The starting design was an 82-residue helical minibinder directed at a bacterial methylmalonyl-CoA epimerase.

Target sequence: MFKGIDHVSIAVENLEEAVALYVERFGACIKHREFIEKDGVEVATVDIGGMCIELVEGKRSDSPIRKFVEKRGPGIHHIAFEVDDIEAALASLEAASIQLIDKKPRAGKEGSLVAFVHPASTQKILYEIVQKNPTAR

Starting binder sequence: SKETDEQIAFLEEAKKELDAEGDDITLNILVVNALALNYYRAKNYKEGEKYLKEAKVLNEKYPSIGTPYELIKKQAKEIEAQ

Backbone model:
Amino acid sequence: MFKGIDHVSIAVENLEEAVALYVERFGACIKHREFIEKDGVEVATVDIGGMCIELVEGKRSDSPIRKFVEKRGPGIHHIAFEVDDIEAALASLEAASIQLIDKKPRAGKEGSLVAFVHPASTQKILYEIVQKNPTAR
Amino acid sequence: SKETDEQIAFLEEAKKELDAEGDDITLNILVVNALALNYYRAKNYKEGEKYLKEAKVLNEKYPSIGTPYELIKKQAKEIEAQ
């Protein structure tokens, strides 16, 4: 069963402007900032009402985020759903003819399990499925 | 299995489209990782190793995208050992 949104990742043209918008106008709090040098991306994670939003700017011309913004404009890069049972969730999506990148889960951060849904059958949105406590299953 | 072969066919077509367009680096990494694992599930270790090598190169260039290469490699080895 899907528990809700784990996070939304948003590709932006100017991180400081996006952070200012979320903090000053939407009442978000900054939880974390990081520059990932090899990817050429800067991430600001903000929280609004318990919801995690990852604001991401591509700082180099060859970064995946810069390429995304150049091709498609700024906007939602991917949405992650948290589930209790990732194998059951994937089986359910497959039974509904949703195209999956991963029919079996992969290892994710901090011992999580993850899988990705191919955007072709989900309105061109990249979805990530996350199970945070896999040892319970 | 037939299911694994069907998944590989889907992922190979997706990869072909990505190679032709070349502008979705994130999706390319995710598809390469999935291809590596699915070829190992199909016991096609020649193709599986090819995609593991590509996954390694991509992870070295973009270390925060997708599953870290060492975890993909570990999972592939676990599949092979079954």

The binder's first two helices lay against the target loops bearing I101 and H118, and the turn between them approached target K71. A later binder loop ran past target I36, K38 and D39, while the fourth helix met target R106 and A107. All structures here were computed, and every change in binding is a prediction rather than a measurement. Each candidate was made from, and compared with, the best design up to that point, called the parent sequence.

The swap L11->W, in helix 1, ranked far lower. Leucine had rested against target I101, whereas the tryptophan candidate could not be placed reliably on the target. The indole ring was probably too bulky for that space.

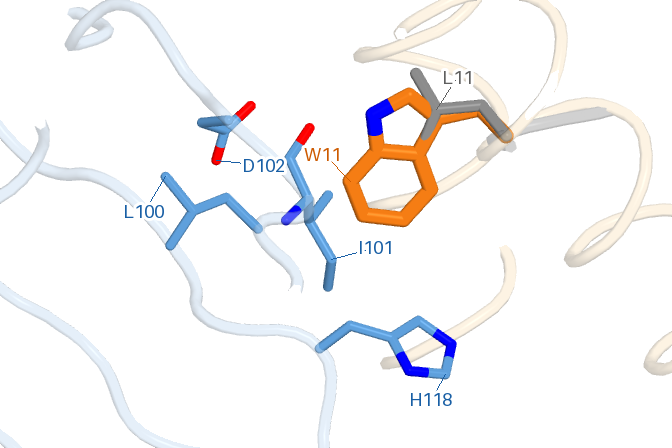
L11->W is overlaid on the parent's pose near target L100, I101, D102 and H118, with the old side chain gray, the new one orange and target residues blue. In every panel, a dashed line is a polar contact in that particular model; some don't hold up in repeat predictions, and the text doesn't count them.

E21->D/A34->E underperformed badly in silico. In the parent, E21 of helix 1 formed a salt bridge with target K71, and A34 of helix 2 touched target I101. No dependable binding geometry emerged afterwards. Aspartate has less reach, and glutamate put bulk and charge at a nonpolar contact, so either could have been responsible.

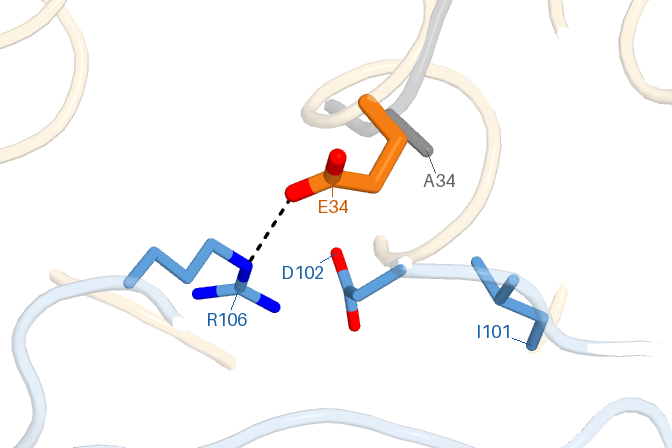
A34->E is shown with target I101, D102 and R106.

The candidate Q7->R/L30->M was expected to be a much weaker binder. Q7, in helix 1, had hydrogen-bonded to the backbone of target L100 and I101 and to target K103. L30, in helix 2, had nestled among target I101, F116 and L126. With both a polar and a hydrophobic contact altered, the binder's position became uncertain.

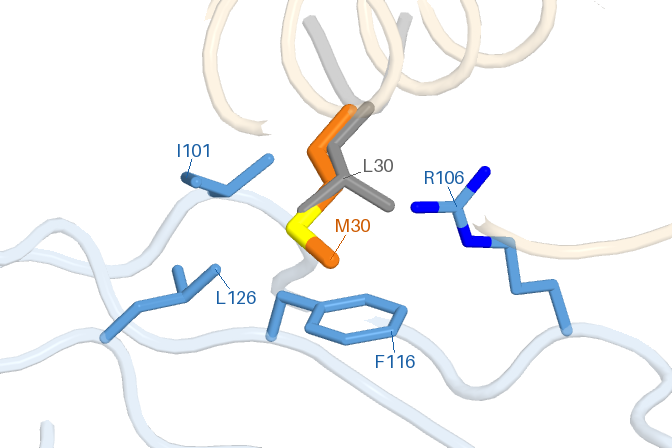
L30->M is shown among target I101, R106, F116 and L126.

Q7->K/Y62->M was markedly inferior by the score. Y62, in the later loop, had lain against target D39 and P64 and hydrogen-bonded to the backbone of target D62. The candidate yielded no trustworthy pose. Methionine lacks tyrosine's ring and hydroxyl, and lysine cannot both donate and accept hydrogen bonds as glutamine's amide does, but the effects were not separated.

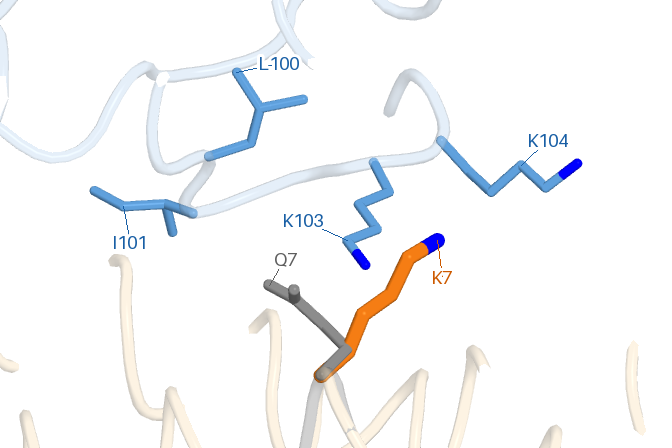
Q7->K is overlaid on the parent's pose beside target L100, I101, K103 and K104.

With A34->L alone, the design ranked far lower. Alanine's contact with target I101 gave way to a complex that could not be modelled with confidence. Since leucine is also nonpolar, the likely difficulty was size: helix 2 seemed to pass too close to the target to admit more than a small group.

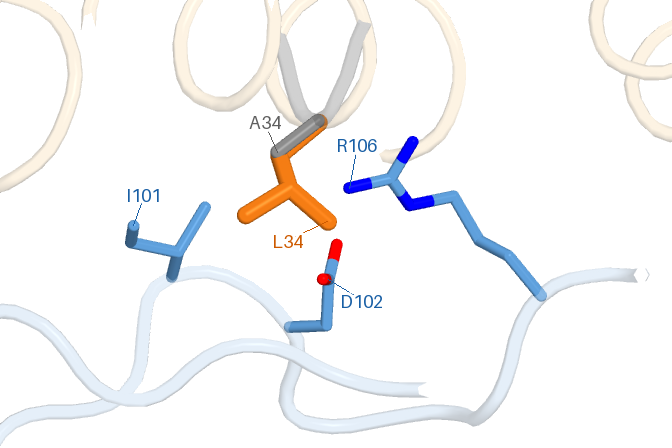
A34->L is overlaid on the parent's pose beside target I101, D102 and R106.

I25->F/R41->A, both in helix 2, underperformed by a wide margin in silico. Phenylalanine kept isoleucine's contact with target P64 and also reached target K67, but alanine gave up arginine's packing against target K104. Contacts shifted elsewhere too, with binder T67 losing its hydrogen bond to the backbone of target A107. Neither swap could be blamed individually.

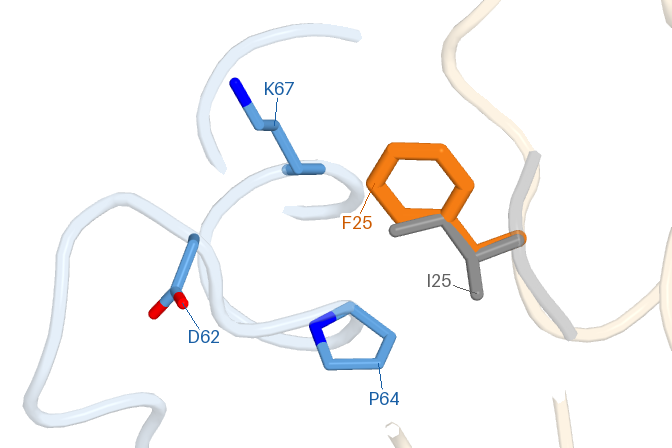
I25->F is shown with target D62, P64 and K67.

A weaker binder was expected from E21->I/S64->I. Position 21 lost its salt bridge with target K71. In the later loop, serine had touched target I36 and hydrogen-bonded to target D39 through both side chain and backbone, while isoleucine merely leaned on D39. Removing polar partners from these charged target residues plausibly accounted for the decline.

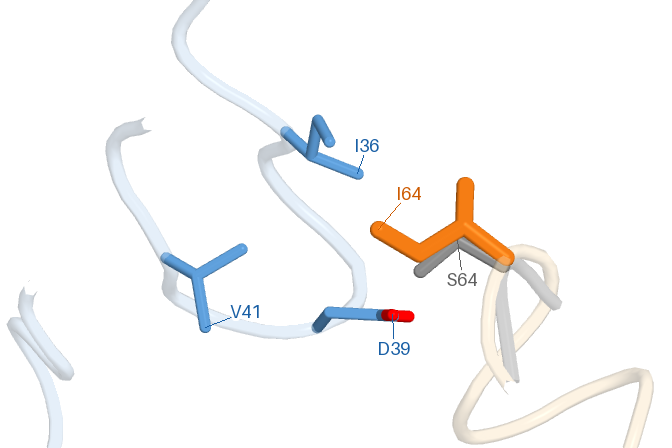
S64->I is shown with target I36, D39 and V41.

L30->M by itself ranked lower. Methionine still met target I101 and F116 but no longer reached target L126, suggesting that branched leucine filled this hydrophobic patch better. The loss was milder than that of Q7->R/L30->M, which implied that the arginine had added to the earlier damage.

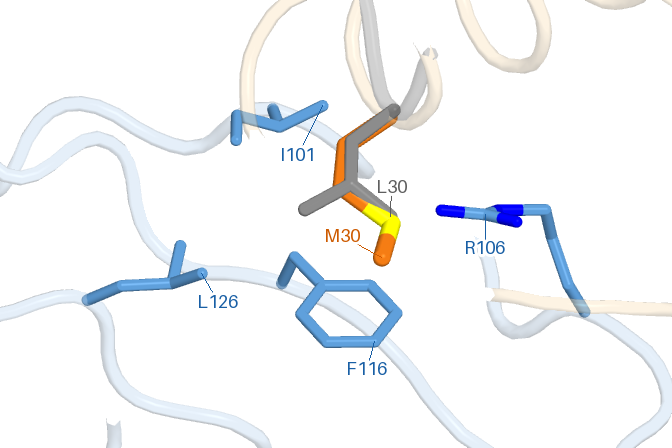
L30->M is shown against target I101, R106, F116 and L126.

The swap I25->M was inferior by the score. Both side chains lay on target P64. Binder T26 gained a hydrogen bond to target H77, and binder Y62 drew away from target D39. These changes offered no clear explanation, although a compact, less flexible isoleucine may suit the proline surface better.

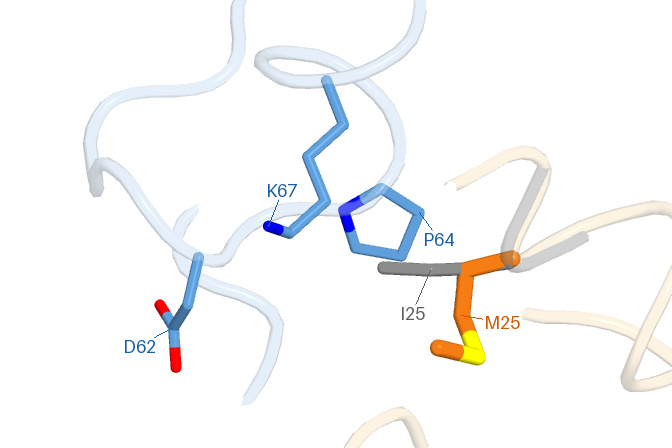
I25->M is shown near target D62, P64 and K67.

F10->N, in helix 1, was expected to be a far weaker binder. The phenyl ring had covered target Q99 and H118, whereas asparagine made no lasting contact. A short polar side chain presumably could not replace that broad packing surface.

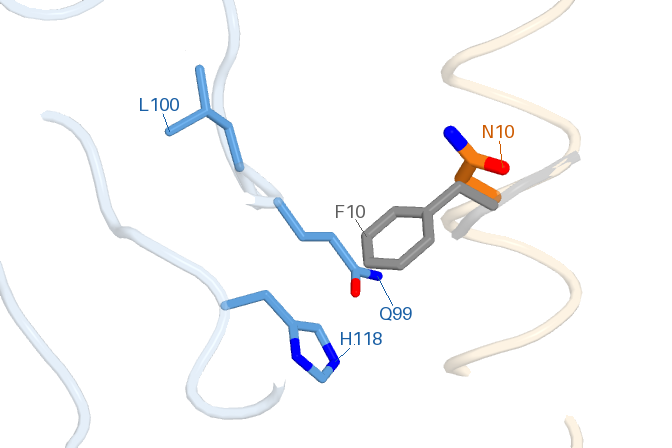
F10->N is shown with target Q99, L100 and H118.

K61->F, in helix 3, ranked much lower. Lysine had only grazed target K38, D39 and D62, and phenylalanine similarly brushed the first two, so direct contacts did not explain so large a drop. Losing a positive charge near the target's aspartates was one possibility.

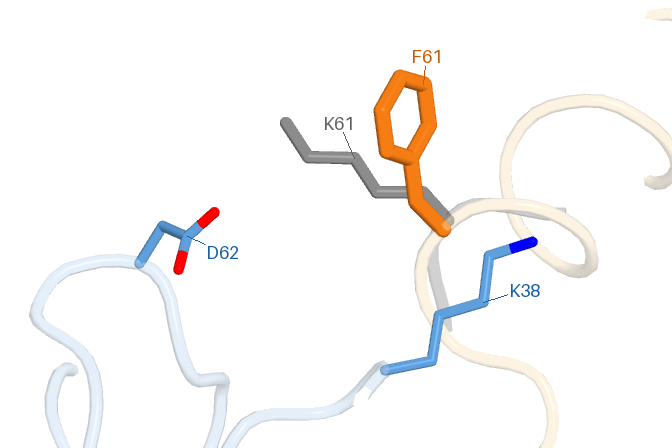
K61->F is shown near target K38 and D62.

In silico, Q7->M underperformed severely. Methionine touched target I101 but formed none of glutamine's hydrogen bonds to target L100, I101 and K103, and a new salt bridge from binder E3 to K103 did not compensate. Together with the arginine and lysine candidates, this isolated swap suggested that the target's exposed backbone called for an amide partner.

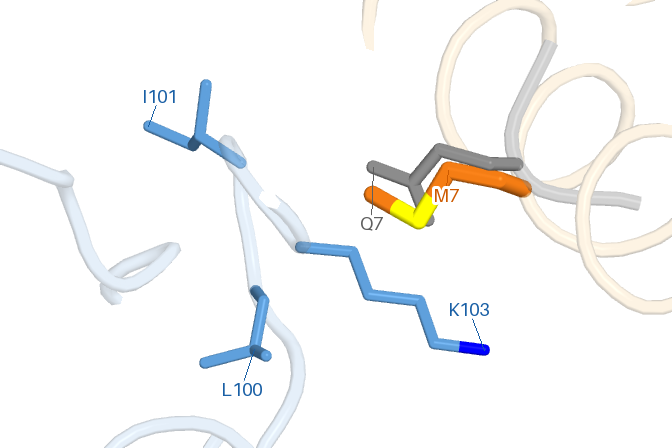
Q7->M is shown beside target L100, I101 and K103.

A14->V/P63->N ranked higher and became the parent sequence. In helix 1, valine settled against target H118, which alanine had scarcely reached. In the later loop, proline had rested on target K38 and D39. Asparagine instead packed against target I36 and K38 and made a backbone hydrogen bond to D39, plausibly helped by the backbone NH that proline lacks. Binder I65 also came against target H78. The gain could not be assigned to either swap alone.

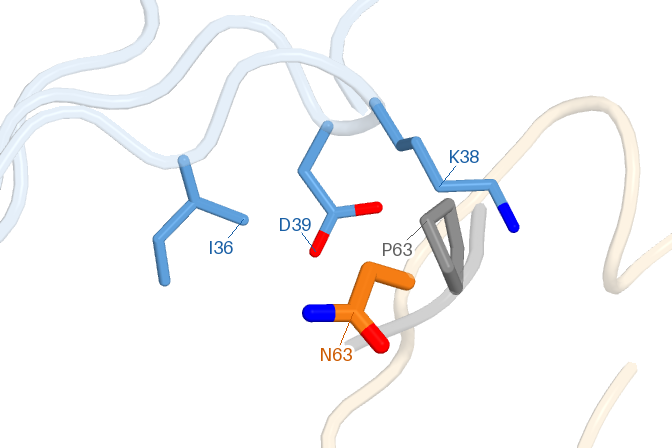
P63->N is shown with target I36, K38 and D39.

The neighboring loop swap I65->L was superior by the score and was carried forward. Leucine contacted target H78 and F116, just as isoleucine had in the parent, while binder L27 lost a contact with target H118. With no new partner to explain the gain, moving the side chain's branch point outward may simply have improved the fit.

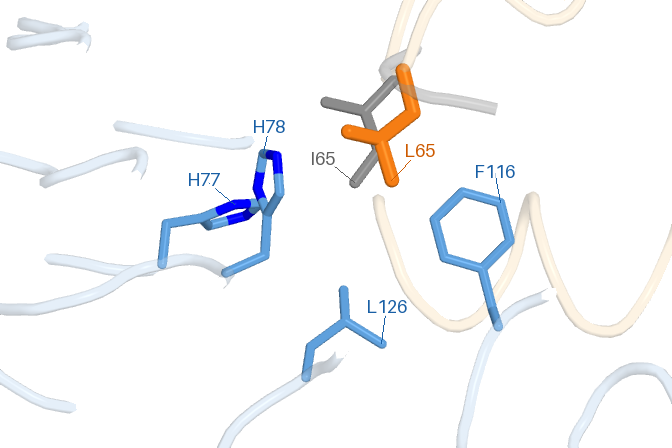
I65->L is shown among target H77, H78, F116 and L126.

N33->E, in helix 2, outperformed the parent in silico and was retained. Asparagine had hardly reached target R106, but the longer, negatively charged glutamate formed a salt bridge with it. The arginine also gained a hydrogen bond to the backbone of binder L30, while losing contacts with binder L37 and T67. Charge pairing apparently outweighed those losses.

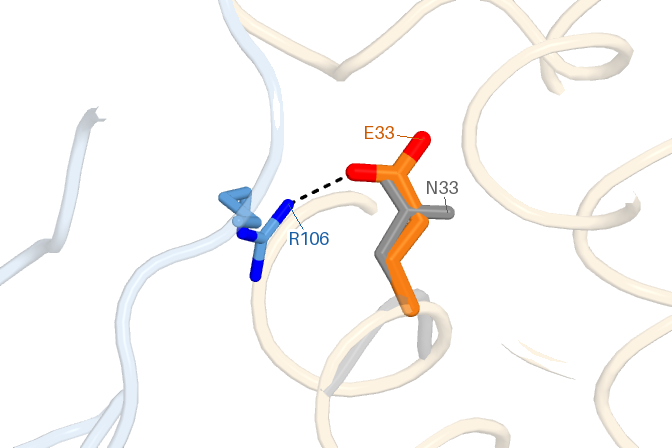
N33->E is shown with target R106.

F10->T was expected to be a weaker binder. Where phenylalanine had spanned target Q99 and H118, threonine only skimmed Q99. As with asparagine, the small replacement seemed unable to reach across the surface that the ring had occupied.

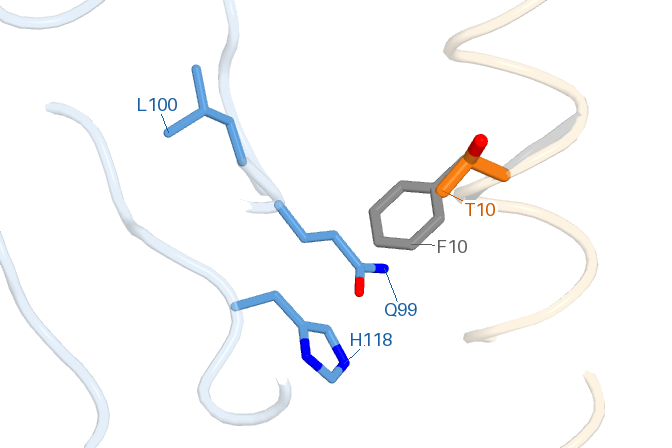
F10->T is shown near target Q99, L100 and H118.

The candidate L11->I/A34->N was far inferior by the score. Both positions still touched target I101, and asparagine added hydrogen bonds to that residue's backbone and to target D102. However, binder L30 lost its hold on I101, and binder R41 came close to the like charge of target K104. Crowding at position 34 would agree with the leucine and glutamate candidates, though the swap at 11 may also have contributed.

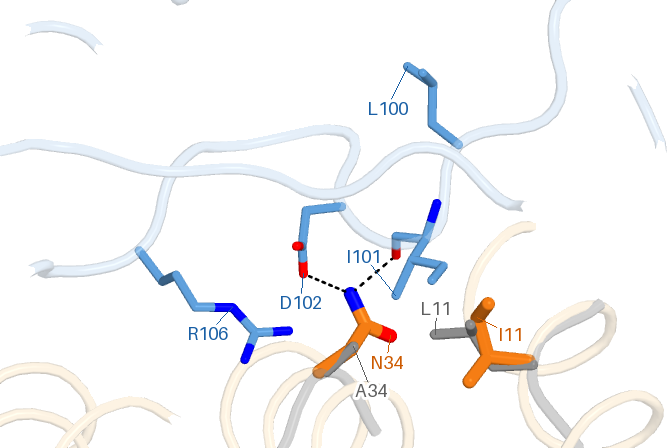
L11->I/A34->N is shown with target L100, I101, D102 and R106.

V14->I ranked about level with the parent, which was kept. Either side chain lay against target H118, and binder L27 regained its contact with that histidine. The extra carbon appeared to be tolerated without adding anything useful.

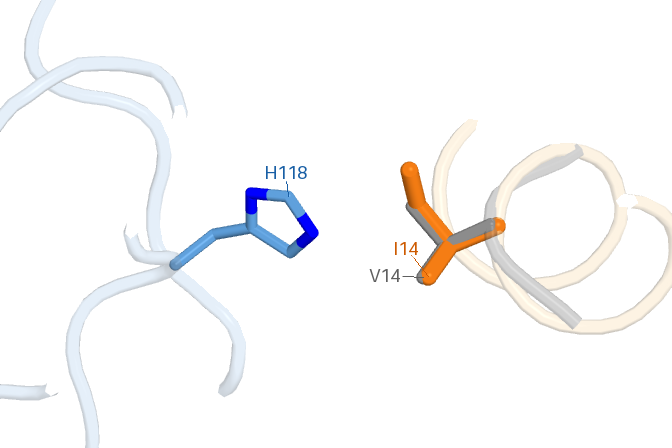
V14->I is shown against target H118.

D23->E/I25->M underperformed heavily in silico. D23, in the turn between the first two helices, had packed against target K71 and formed a salt bridge with it. Glutamate made only glancing contact, and binder E21 lost its own bridge to that lysine. Methionine preserved the contacts with target P64 and K67. Disrupted charge pairing was a likely cause, although I25->M had already been unfavorable alone in an earlier parent.

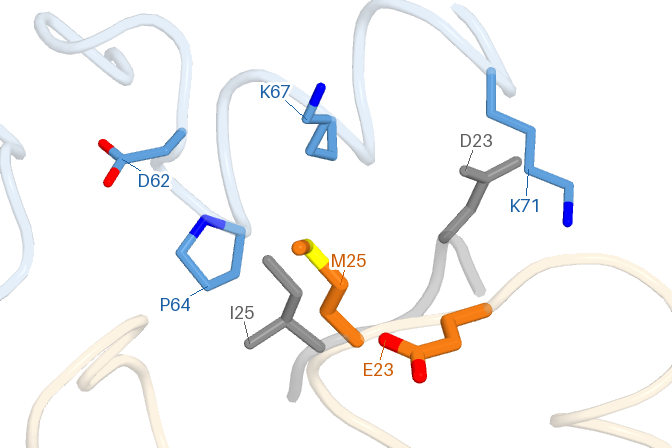
D23->E/I25->M is shown with target D62, P64, K67 and K71.

The best design overall carried A14->V/P63->N/I65->L/N33->E. It ranked far higher than the starting design, and its interface was predicted with confidence.

Final binder sequence: SKETDEQIAFLEEVKKELDAEGDDITLNILVVEALALNYYRAKNYKEGEKYLKEAKVLNEKYNSLGTPYELIKKQAKEIEAQ

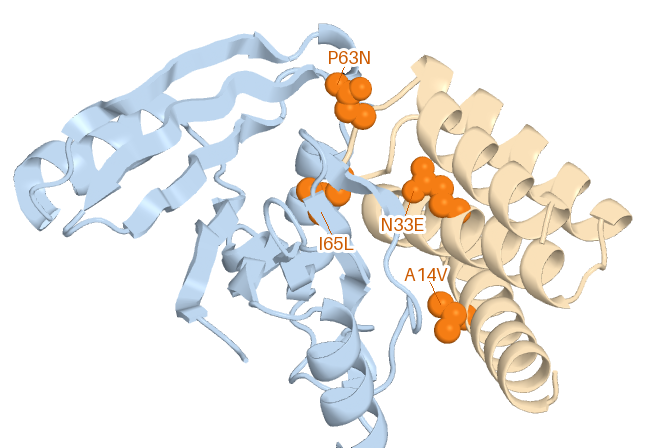
The final complex is shown with the target pale blue, the binder pale orange and the side chains that differ from the start as orange spheres.

For this target, the predictions favored a closely fitted nonpolar center around target I101, F116 and H118. On the binder, that meant leucine at 11, 30 and 65, an aromatic ring at 10 and a small alanine at 34. Valine or isoleucine served equally at 14, and isoleucine was preferred at 25, against target P64.

Around that center, the predictions favored polar groups of the right reach: glutamine at binder position 7 for the backbone of target L100 and I101, glutamate at 33 for target R106, and glutamate at 21 with aspartate at 23 for target K71. Asparagine at 63 and serine at 64 hydrogen-bonded to target D39 in the best design. Support for positions 21, 23, 63 and 64 came only from paired swaps and was therefore less certain.

The changes to avoid, by the same predictions, were added bulk at 11 or 34, small side chains at 10, methionine at 25 or 30, and hydrophobic replacements for Q7 or K61. Extra hydrogen bonds were no assurance of a better computed result when the packing around target I101 was disturbed.